# Editing a minibinder against a fungal NTF2 domain

The surface covered by the binder was the face of a β-sheet, one exposed edge of that sheet, and the helix and loops beside it. It belonged to an NTF2 domain-containing protein from Sordariomycetes. The binder, 66 residues long, met it with one strand and two helices. All structures and binding outcomes here were computed, and none was measured.

Target sequence: MSLPSRETELKVSADAASNFADAYYDALNRRKPSGTLSNFYTTACSKYPSQPDISINGAVLQGGPDEYVALLDTQGPDVRYEVESLDAHVVNADFSLGCPDHLQKGDEKGAKCSVAAQVTGRVYYGKGRDAPVKTFNEVFVLVPNWDTFGKNPPRGARRWLVMSQNFRAL

Starting binder: PRYRVRVYDDLADFLRRILRNFRHLSKDGDWDEDLKEFADFFLRFWRRFGDDDELLEVFRELLSER

Predicted complex (target, then binder):
Amino acid sequence: MSLPSRETELKVSADAASNFADAYYDALNRRKPSGTLSNFYTTACSKYPSQPDISINGAVLQGGPDEYVALLDTQGPDVRYEVESLDAHVVNADFSLGCPDHLQKGDEKGAKCSVAAQVTGRVYYGKGRDAPVKTFNEVFVLVPNWDTFGKNPPRGARRWLVMSQNFRAL
Amino acid sequence: PRYRVRVYDDLADFLRRILRNFRHLSKDGDWDEDLKEFADFFLRFWRRFGDDDELLEVFRELLSER
């Protein structure tokens, strides 16, 4: 058995999307030093040679995650994201891009897939009840972090990495 | 979590959900440009994965619906 069951795939997509989103938007909301956000992207794993595809309100960022971090830093300290719903789908249940040879055995746990996740929610631009609010929709394509499949993964390594991202807010 | 998680086993249903939300966020009735931008986004990632003509066919179908 080299591929997981359908039931395992569905559970994995839900878990991947929700665990990723919880950590990702928590990182955005903490407004901590911006360098930690890059850990959520494929550039944190040497097995992925290309920059992730990041689109923000119709603009494709040529500088990858670092450019997005710089853009986020211009928002000011009181911007807060609130997730309202999450949709998940396994895009490729047999995902092997960048996968080291020693990890290409069976996948009963369904960890070797790519997952598309849509997040819908609100962005609050400031504190207080009069702060501007926008509805946002964000779509991610999440891929495995191959560095987390060993016995001693790097400290702070994320299991799911953004390979593609599209953010829109009105 | 205080949000609902929905899981899809069908790509077309997933994309229809996304397009419904995308249409709601479309500015000034410029839906055709926003849809083209969204299609370009998904087709770029499809080429990276190269896995399934199903994605392209589903997307062509969705674009033809309006």

In the starting model, the binder's strand paired with the target's edge strand at Leu86 and Ala88. Its first helix crossed the sheet from target His89 toward Leu170, and its second ran from Arg168 toward Phe95. Every edit below refers to the binder and was made on the best design so far.

## F14D and F38H

F14D with F38H was predicted to be a large step back from the starting design. Binder Phe14 had rested on target Asp87, Ala88, His89 and Ala116, while binder Phe38 only grazed target Val139. The variant had no reliable pose, so its new contacts could not be read. Replacing a ring with a carboxylate beside target Asp87 was a plausible cause, though His38 may have contributed.

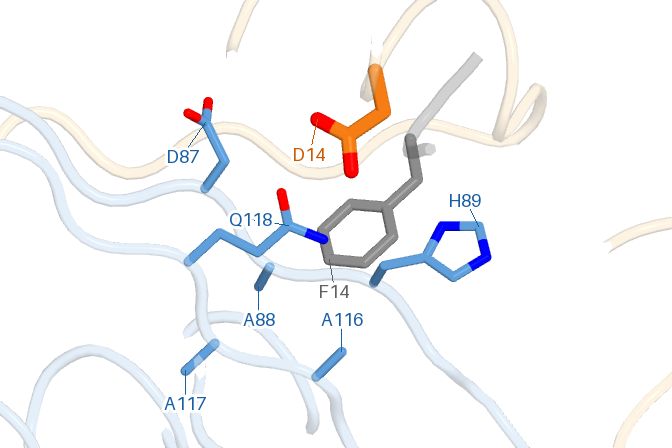
F14D near target Asp87, Ala88, His89 and Ala116, with the old side chain in gray, the new one in orange and target residues in blue. Throughout, dashed lines are the polar contacts of just the one model drawn; the discussion ignores those that don't recur across predictions.

## D9S and R17H

The estimated affinity of the D9S and R17H variant was close to that of the starting design. Binder Asp9, in a loop, had hardly touched the target, and Ser9 formed a hydrogen bond to target Arg6. Binder His17 replaced arginine's salt bridge to target Asp87 with a hydrogen bond and close contact. Keeping a polar partner for that acid may have been enough. Neither edit was kept.

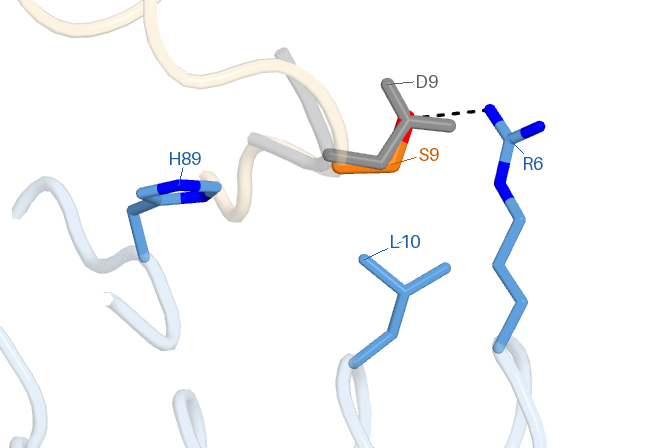
D9S beside target Arg6, Leu10 and His89.

## R6L and Y8N

R6L and Y8N together appeared to hurt predicted binding. Both sat on the binder's strand. Leu6 kept the backbone hydrogen bond to target Leu86 but lost the one to Ala88. Binder Tyr8 had bonded to target Asp87, Ala88 and His89, whereas Asn8 only brushed the last two. The strand pairing seemed to have frayed, and the variant was dropped.

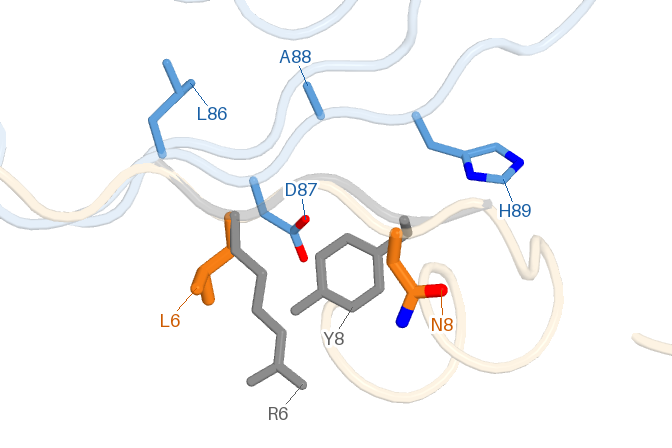
Y8N and R6L along target Leu86, Asp87, Ala88 and His89.

## Y8F and R48W

Y8F with R48W made no real difference to modelled binding. Without the hydroxyl, binder Phe8 lost the hydrogen bond to target Asp87 but retained its ring contact and backbone bonds. On the second helix, Trp48 reached target Phe95, Leu97 and Met163, where arginine had made little contact. The loss and gain may have cancelled, or both may have been minor. The starting design stayed in place.

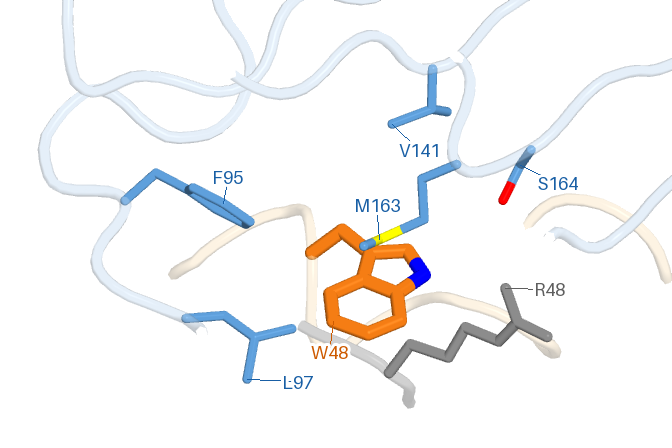
R48W near target Phe95, Leu97 and Met163, with the old binder overlaid on the new pose.

## H24Y and K27W

No clear change in binding was computed for H24Y and K27W. Binder His24 had grazed target Leu170, and Tyr24 had no lasting contact. In the following loop, Trp27 just reached Leu170, where lysine had no steady partner. Both positions apparently lay too far out for larger rings to bury much surface, and neither edit was retained.

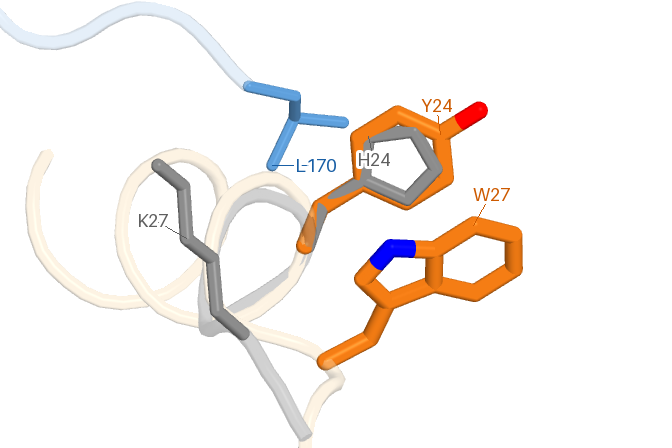
K27W and H24Y near target Leu170, with the old binder overlaid on the new pose.

## R17K and I18V

R17K with I18V was a predicted improvement on the starting design. On the binder's first helix, Lys17 preserved the salt bridge to target Asp87, and Val18 touched target Gln118 and Val139 as isoleucine had. Binder Phe14 also gained contact with Gln118. Shorter side chains may have let the helix settle against the sheet, but such similar contacts did not clearly explain the gain. Both edits were carried forward.

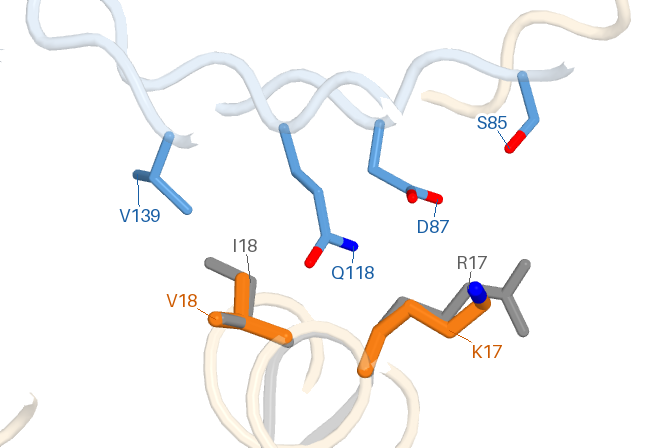
I18V and R17K near target Asp87, Gln118 and Val139.

## Y8F and F14M

Affinity with Y8F and F14M was estimated to be lower than that of the best design so far. Binder Phe8 lost hydrogen bonds to target Asp87 and His89. Met14 touched the same target residues as phenylalanine, while binder Asn21 lost its hold on target Gln118 and Thr120. Y8F had been tolerated in another pairing, which cast suspicion on Met14: a flexible chain may fill this site less well than a flat ring. The pair was set aside.

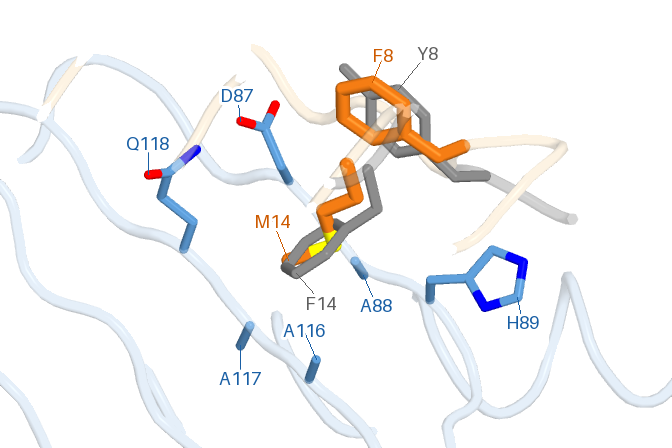
F14M and Y8F beside target Asp87, Ala88, His89 and Ala116.

## V5W and F14L

V5W and F14L appeared to do serious harm to predicted binding, and were discarded. On the binder's strand, Trp5 added target Ala17 and Ala88 to valine's contacts with Ala14 and Leu86. Binder Leu14 no longer reached target Ala117 or Gln118. The indole may have crowded the gap between the target's helix and edge strand, or leucine may have been a poor substitute for the ring. The two effects could not be separated.

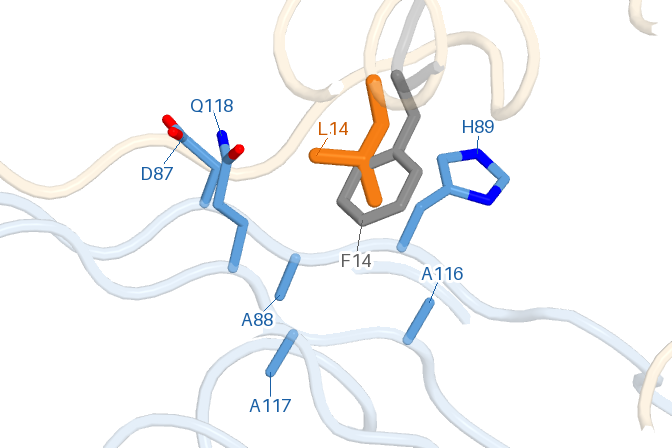
F14L against target Asp87, Ala88, His89 and Ala116, with Ala117 and Gln118 nearby.

## V5L and F45A

V5L with F45A made modelled binding stronger. Binder Leu5 lay against target Ala14 and Leu86, the same nonpolar partners as valine. On the second helix, Ala45 gave up most of phenylalanine's contact with target Val141 and Ser164. Leucine may have fitted better, or removing the ring may have relieved crowding, but the contacts did not settle the question. Both edits joined R17K and I18V in the best design so far.

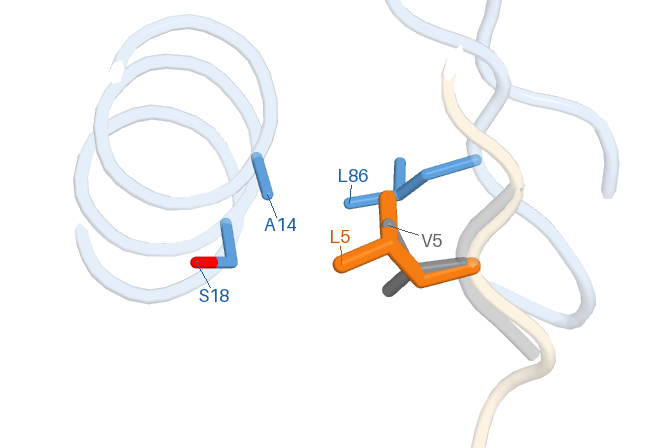
V5L near target Ala14, Ser18 and Leu86.

## V7S and L25K

The computed change for V7S and L25K was a large decrease in binding. Binder Val7 had lain against Leu10 and Ala14 on the target's helix, and Ser7 made no lasting contact. At the far end of the interface, Lys25 kept target Phe136 and Leu170 but lost Thr135 and Asn137. Each edit made a nonpolar contact polar, which probably cost buried surface. Neither was kept.

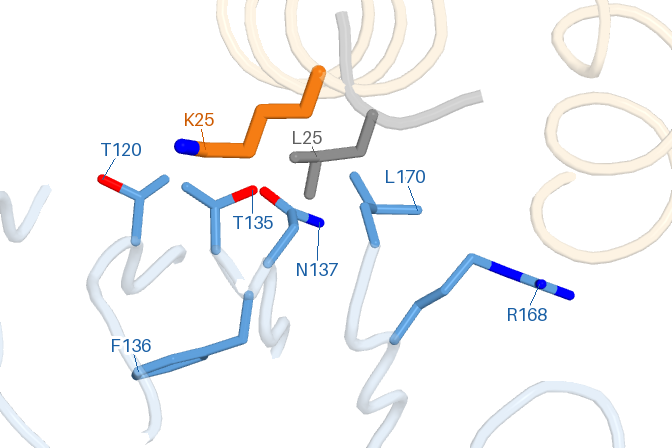
L25K near target Thr135, Phe136, Asn137 and Leu170.

## L25E and R48V

L25E with R48V came out level with the best design so far in predicted binding, and was not adopted. Binder Glu25 retained only target Leu170. Val48 added target Phe95 and Val141 to arginine's contact with Met163, along with a backbone hydrogen bond to Ser114. This may have offset a loss at position 25. Alternatively, that position tolerated charge, which would point to V7S in the preceding variant.

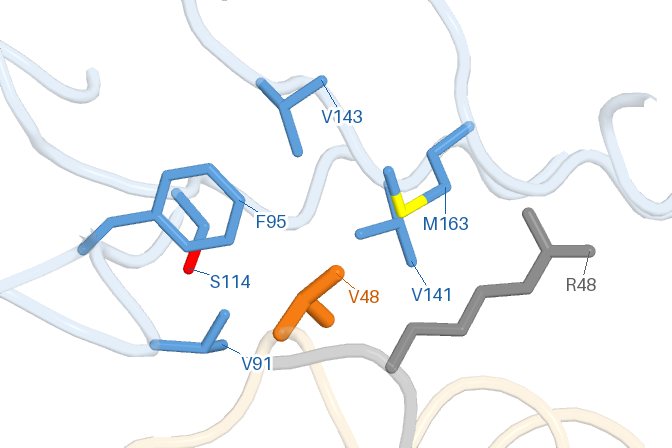
R48V near target Phe95, Ser114, Val141 and Met163, with the old binder overlaid on the new pose.

## L5K and L25I

The L5K and L25I variant was estimated to bind about as tightly as the best design so far. Binder Lys5 traded target Ala14 for Ser18 and still touched Leu86, perhaps through the nonpolar stem of its side chain. Ile25 kept leucine's partners except target Phe136. Both sites seemed to allow some variation, and the leucines stayed.

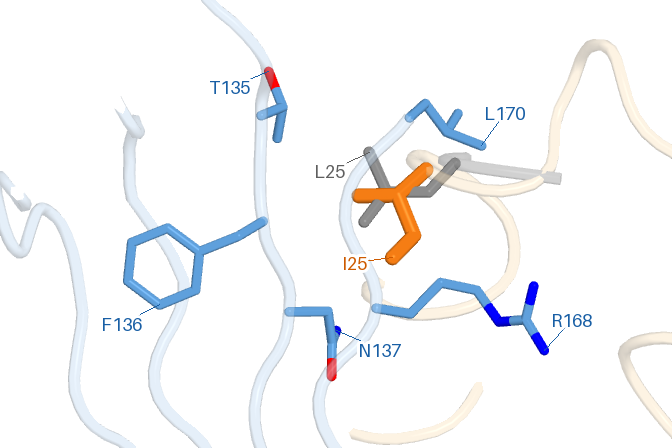
L25I near target Thr135, Asn137 and Leu170.

## F14E and R48L

F14E and R48L appeared to damage predicted binding severely, and were dropped. Binder Glu14 touched only target His89, having lost Asp87, Ala88 and Ala116. Leu48 made the same contacts that valine had made there without evident harm. Glu14 was therefore the likelier cause: like aspartate, it removed the ring and brought negative charge near target Asp87.

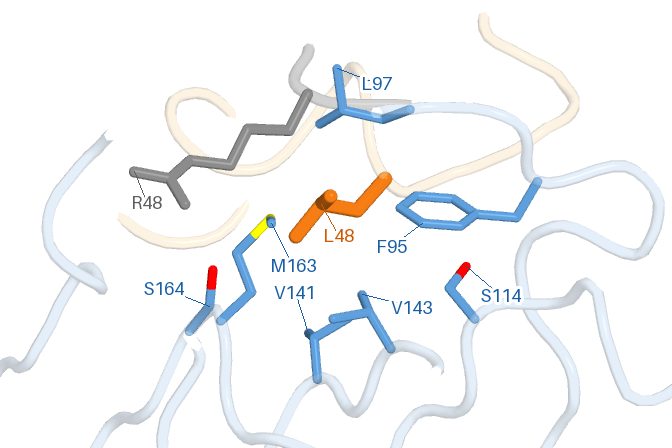
R48L near target Phe95, Ser114, Val141 and Met163, with the old binder overlaid on the new pose.

## F41M and F42L

F41M with F42L weakened modelled binding. On the binder's second helix, Phe41 had covered target Val139, Ser164, Gln165 and Asn166, and Phe42 had also touched Val139. Met41 and Leu42 only skimmed the target, and neither reached Val139. Removing both rings probably left this part of the sheet poorly covered, and the pair was not retained.

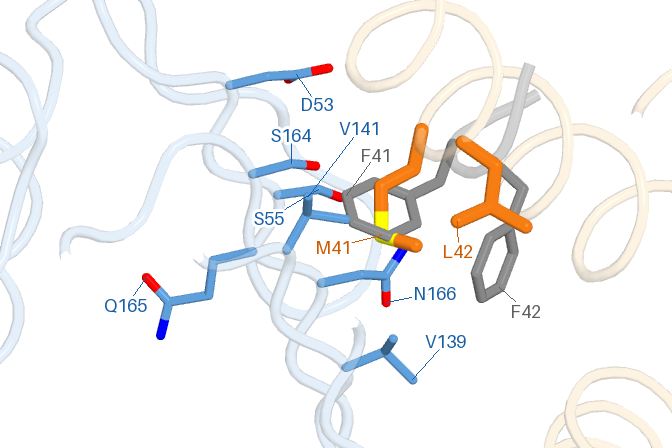
F41M and F42L near target Val139, Val141, Ser164, Gln165 and Asn166.

## D9L and F41Y

A decrease in binding was computed for D9L and F41Y. Binder Leu9 touched target Arg6 and Leu10 but could not form aspartate's salt bridge to Arg6. Tyr41 gained a hydrogen bond to target Ser164 and lost contact with Val139. Serine had been tolerated at position 9, so the cost may have come from losing any polar partner for target Arg6, or from uncovering Val139. Neither edit was kept.

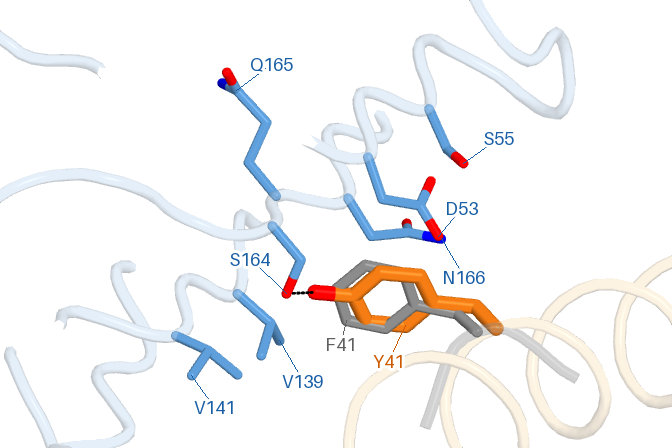
F41Y near target Val139, Ser164, Gln165 and Asn166.

## K17D and R44K

K17D with R44K was predicted to fall far behind the best design so far, and was discarded. Binder Asp17 lost lysine's contact with target Asp87, and binder Tyr8 lost its hydrogen bond to the same residue. Lys44 preserved the salt bridge to target Asp53 but not the hydrogen bond to Ser55. Repulsion between Asp17 and target Asp87 seemed the more likely cause, since the other edit conserved charge.

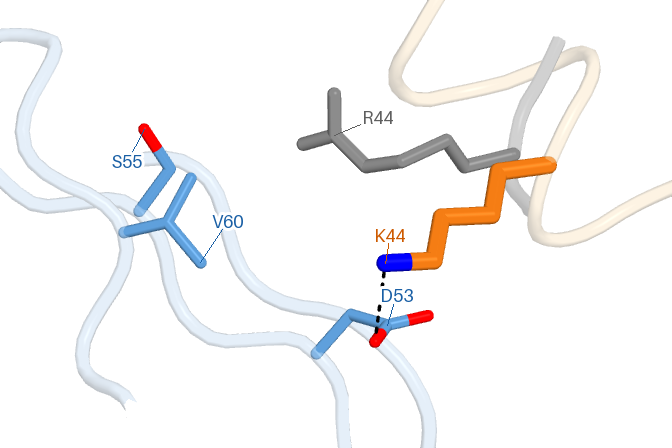
R44K near target Asp53, Ser55 and Val60.

## Y3E and K17A

Estimated affinity with Y3E and K17A was below that of the best design so far. Binder Tyr3 had hydrogen-bonded to target Asp22 and lain against Val83, Glu84 and Leu86. Glu3 lost that bond and the Leu86 contact, and placed a like charge near Asp22. Binder Ala17 scarcely reached target Asp87. Each edit deprived a target acid of a partner, so either could have contributed. Both were dropped.

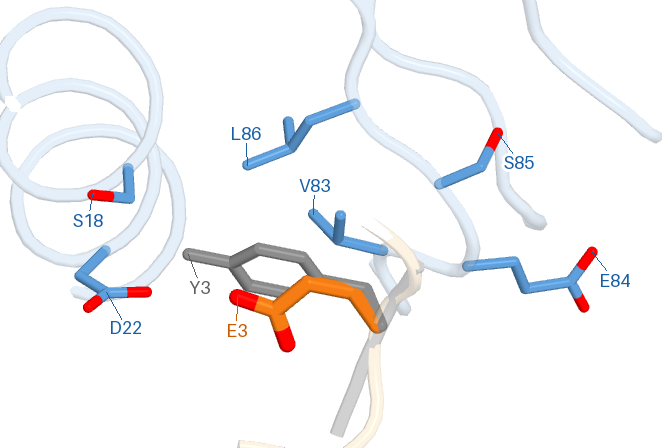
Y3E near target Asp22, Val83, Glu84 and Leu86.

## R6G and F41H

R6G and F41H appeared to reduce predicted binding, and were not adopted. Binder Gly6 kept the backbone bonds to target Leu86 and Ala88, although glycine generally makes a strand less stable. His41 formed hydrogen bonds with target Asp53, Gln165 and Asn166 but lost Val139 and Ser164. As with tyrosine, the new polar bonds may not have repaid the lost nonpolar contact.

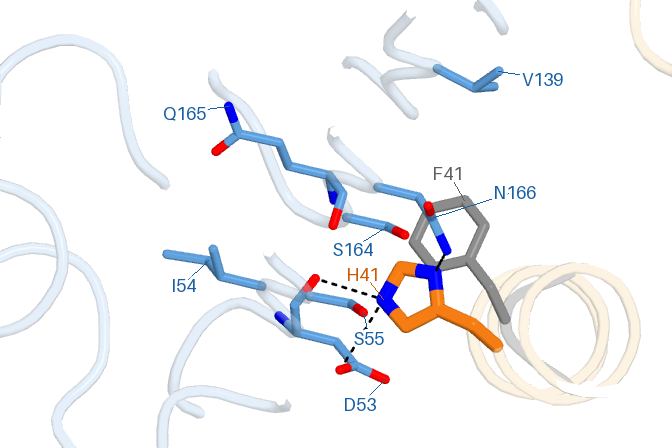
F41H near target Asp53, Ser55, Val139, Gln165 and Asn166.

## F41W and F49V

F41W with F49V strengthened modelled binding, and both edits were kept. Binder Trp41 retained all of phenylalanine's partners, including target Val139, and added a hydrogen bond to the backbone of Gln165. Val49 gave up target Val91 and Met163, kept Phe95, Val141 and the backbone bond to Asn92, and gained Ser114. Tryptophan alone among the replacements at position 41 stayed on Val139, which suggested a reason for the gain, though Val49 may have shared in it.

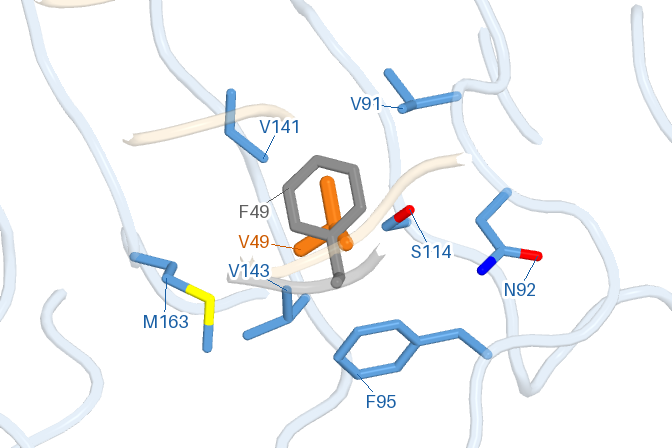
F49V near target Asn92, Phe95, Ser114 and Val141.

## The final design

This last variant was the best overall, and was predicted to bind far better than the start, with a confidently modelled interface. It carried V5L, R17K, I18V, F41W, F45A and F49V.

Final binder: PRYRLRVYDDLADFLRKVLRNFRHLSKDGDWDEDLKEFADWFLRAWRRVGDDDELLEVFRELLSER

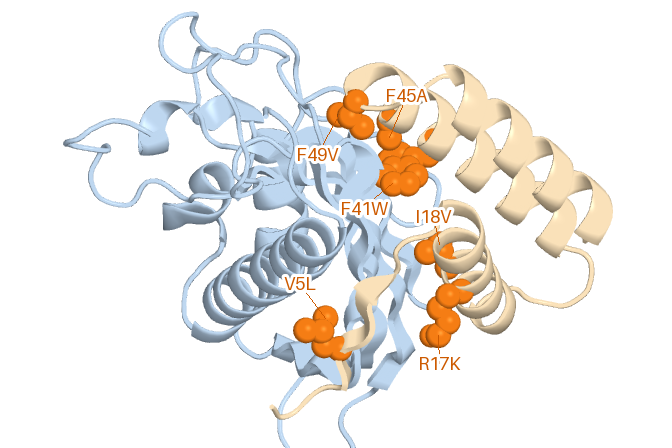
The final complex, with the target in pale blue, the binder in pale orange and the side chains that differ from the start as orange spheres.

## What the predictions favored for this target

Because edits came in pairs, the preferences at single positions remained inferences. At the sheet's edge, the predictions favored a binder strand paired with target Glu84, Leu86 and Ala88. The best design had Tyr3 bonded to target Asp22, Leu5 and Val7 against the target's helix, and Arg6 and an aromatic residue at position 8 along the pairing.

On the first helix, they favored phenylalanine at position 14, since every variant replacing it fared worse. Position 17 suited a positive or hydrogen-bonding partner for target Asp87, with lysine in the best design, beside a compact Val18.

On the second helix, they favored a large aromatic at position 41, preferably tryptophan, covering target Val139 and Ser164 through Asn166. Small nonpolar residues sufficed at positions 45 and 49. Salt bridges from binder Asp34 and Glu37 to target Arg168, and from binder Arg44 to target Asp53, persisted in the final model. Binder positions 24, 27 and 48 offered no evident gain.

The models argued against acidic residues at binder positions 3, 14 and 17, all near target aspartates. They also disfavored disturbing the strand pairing, stripping nonpolar contact from position 7, and trading coverage of target Val139 for extra hydrogen bonds.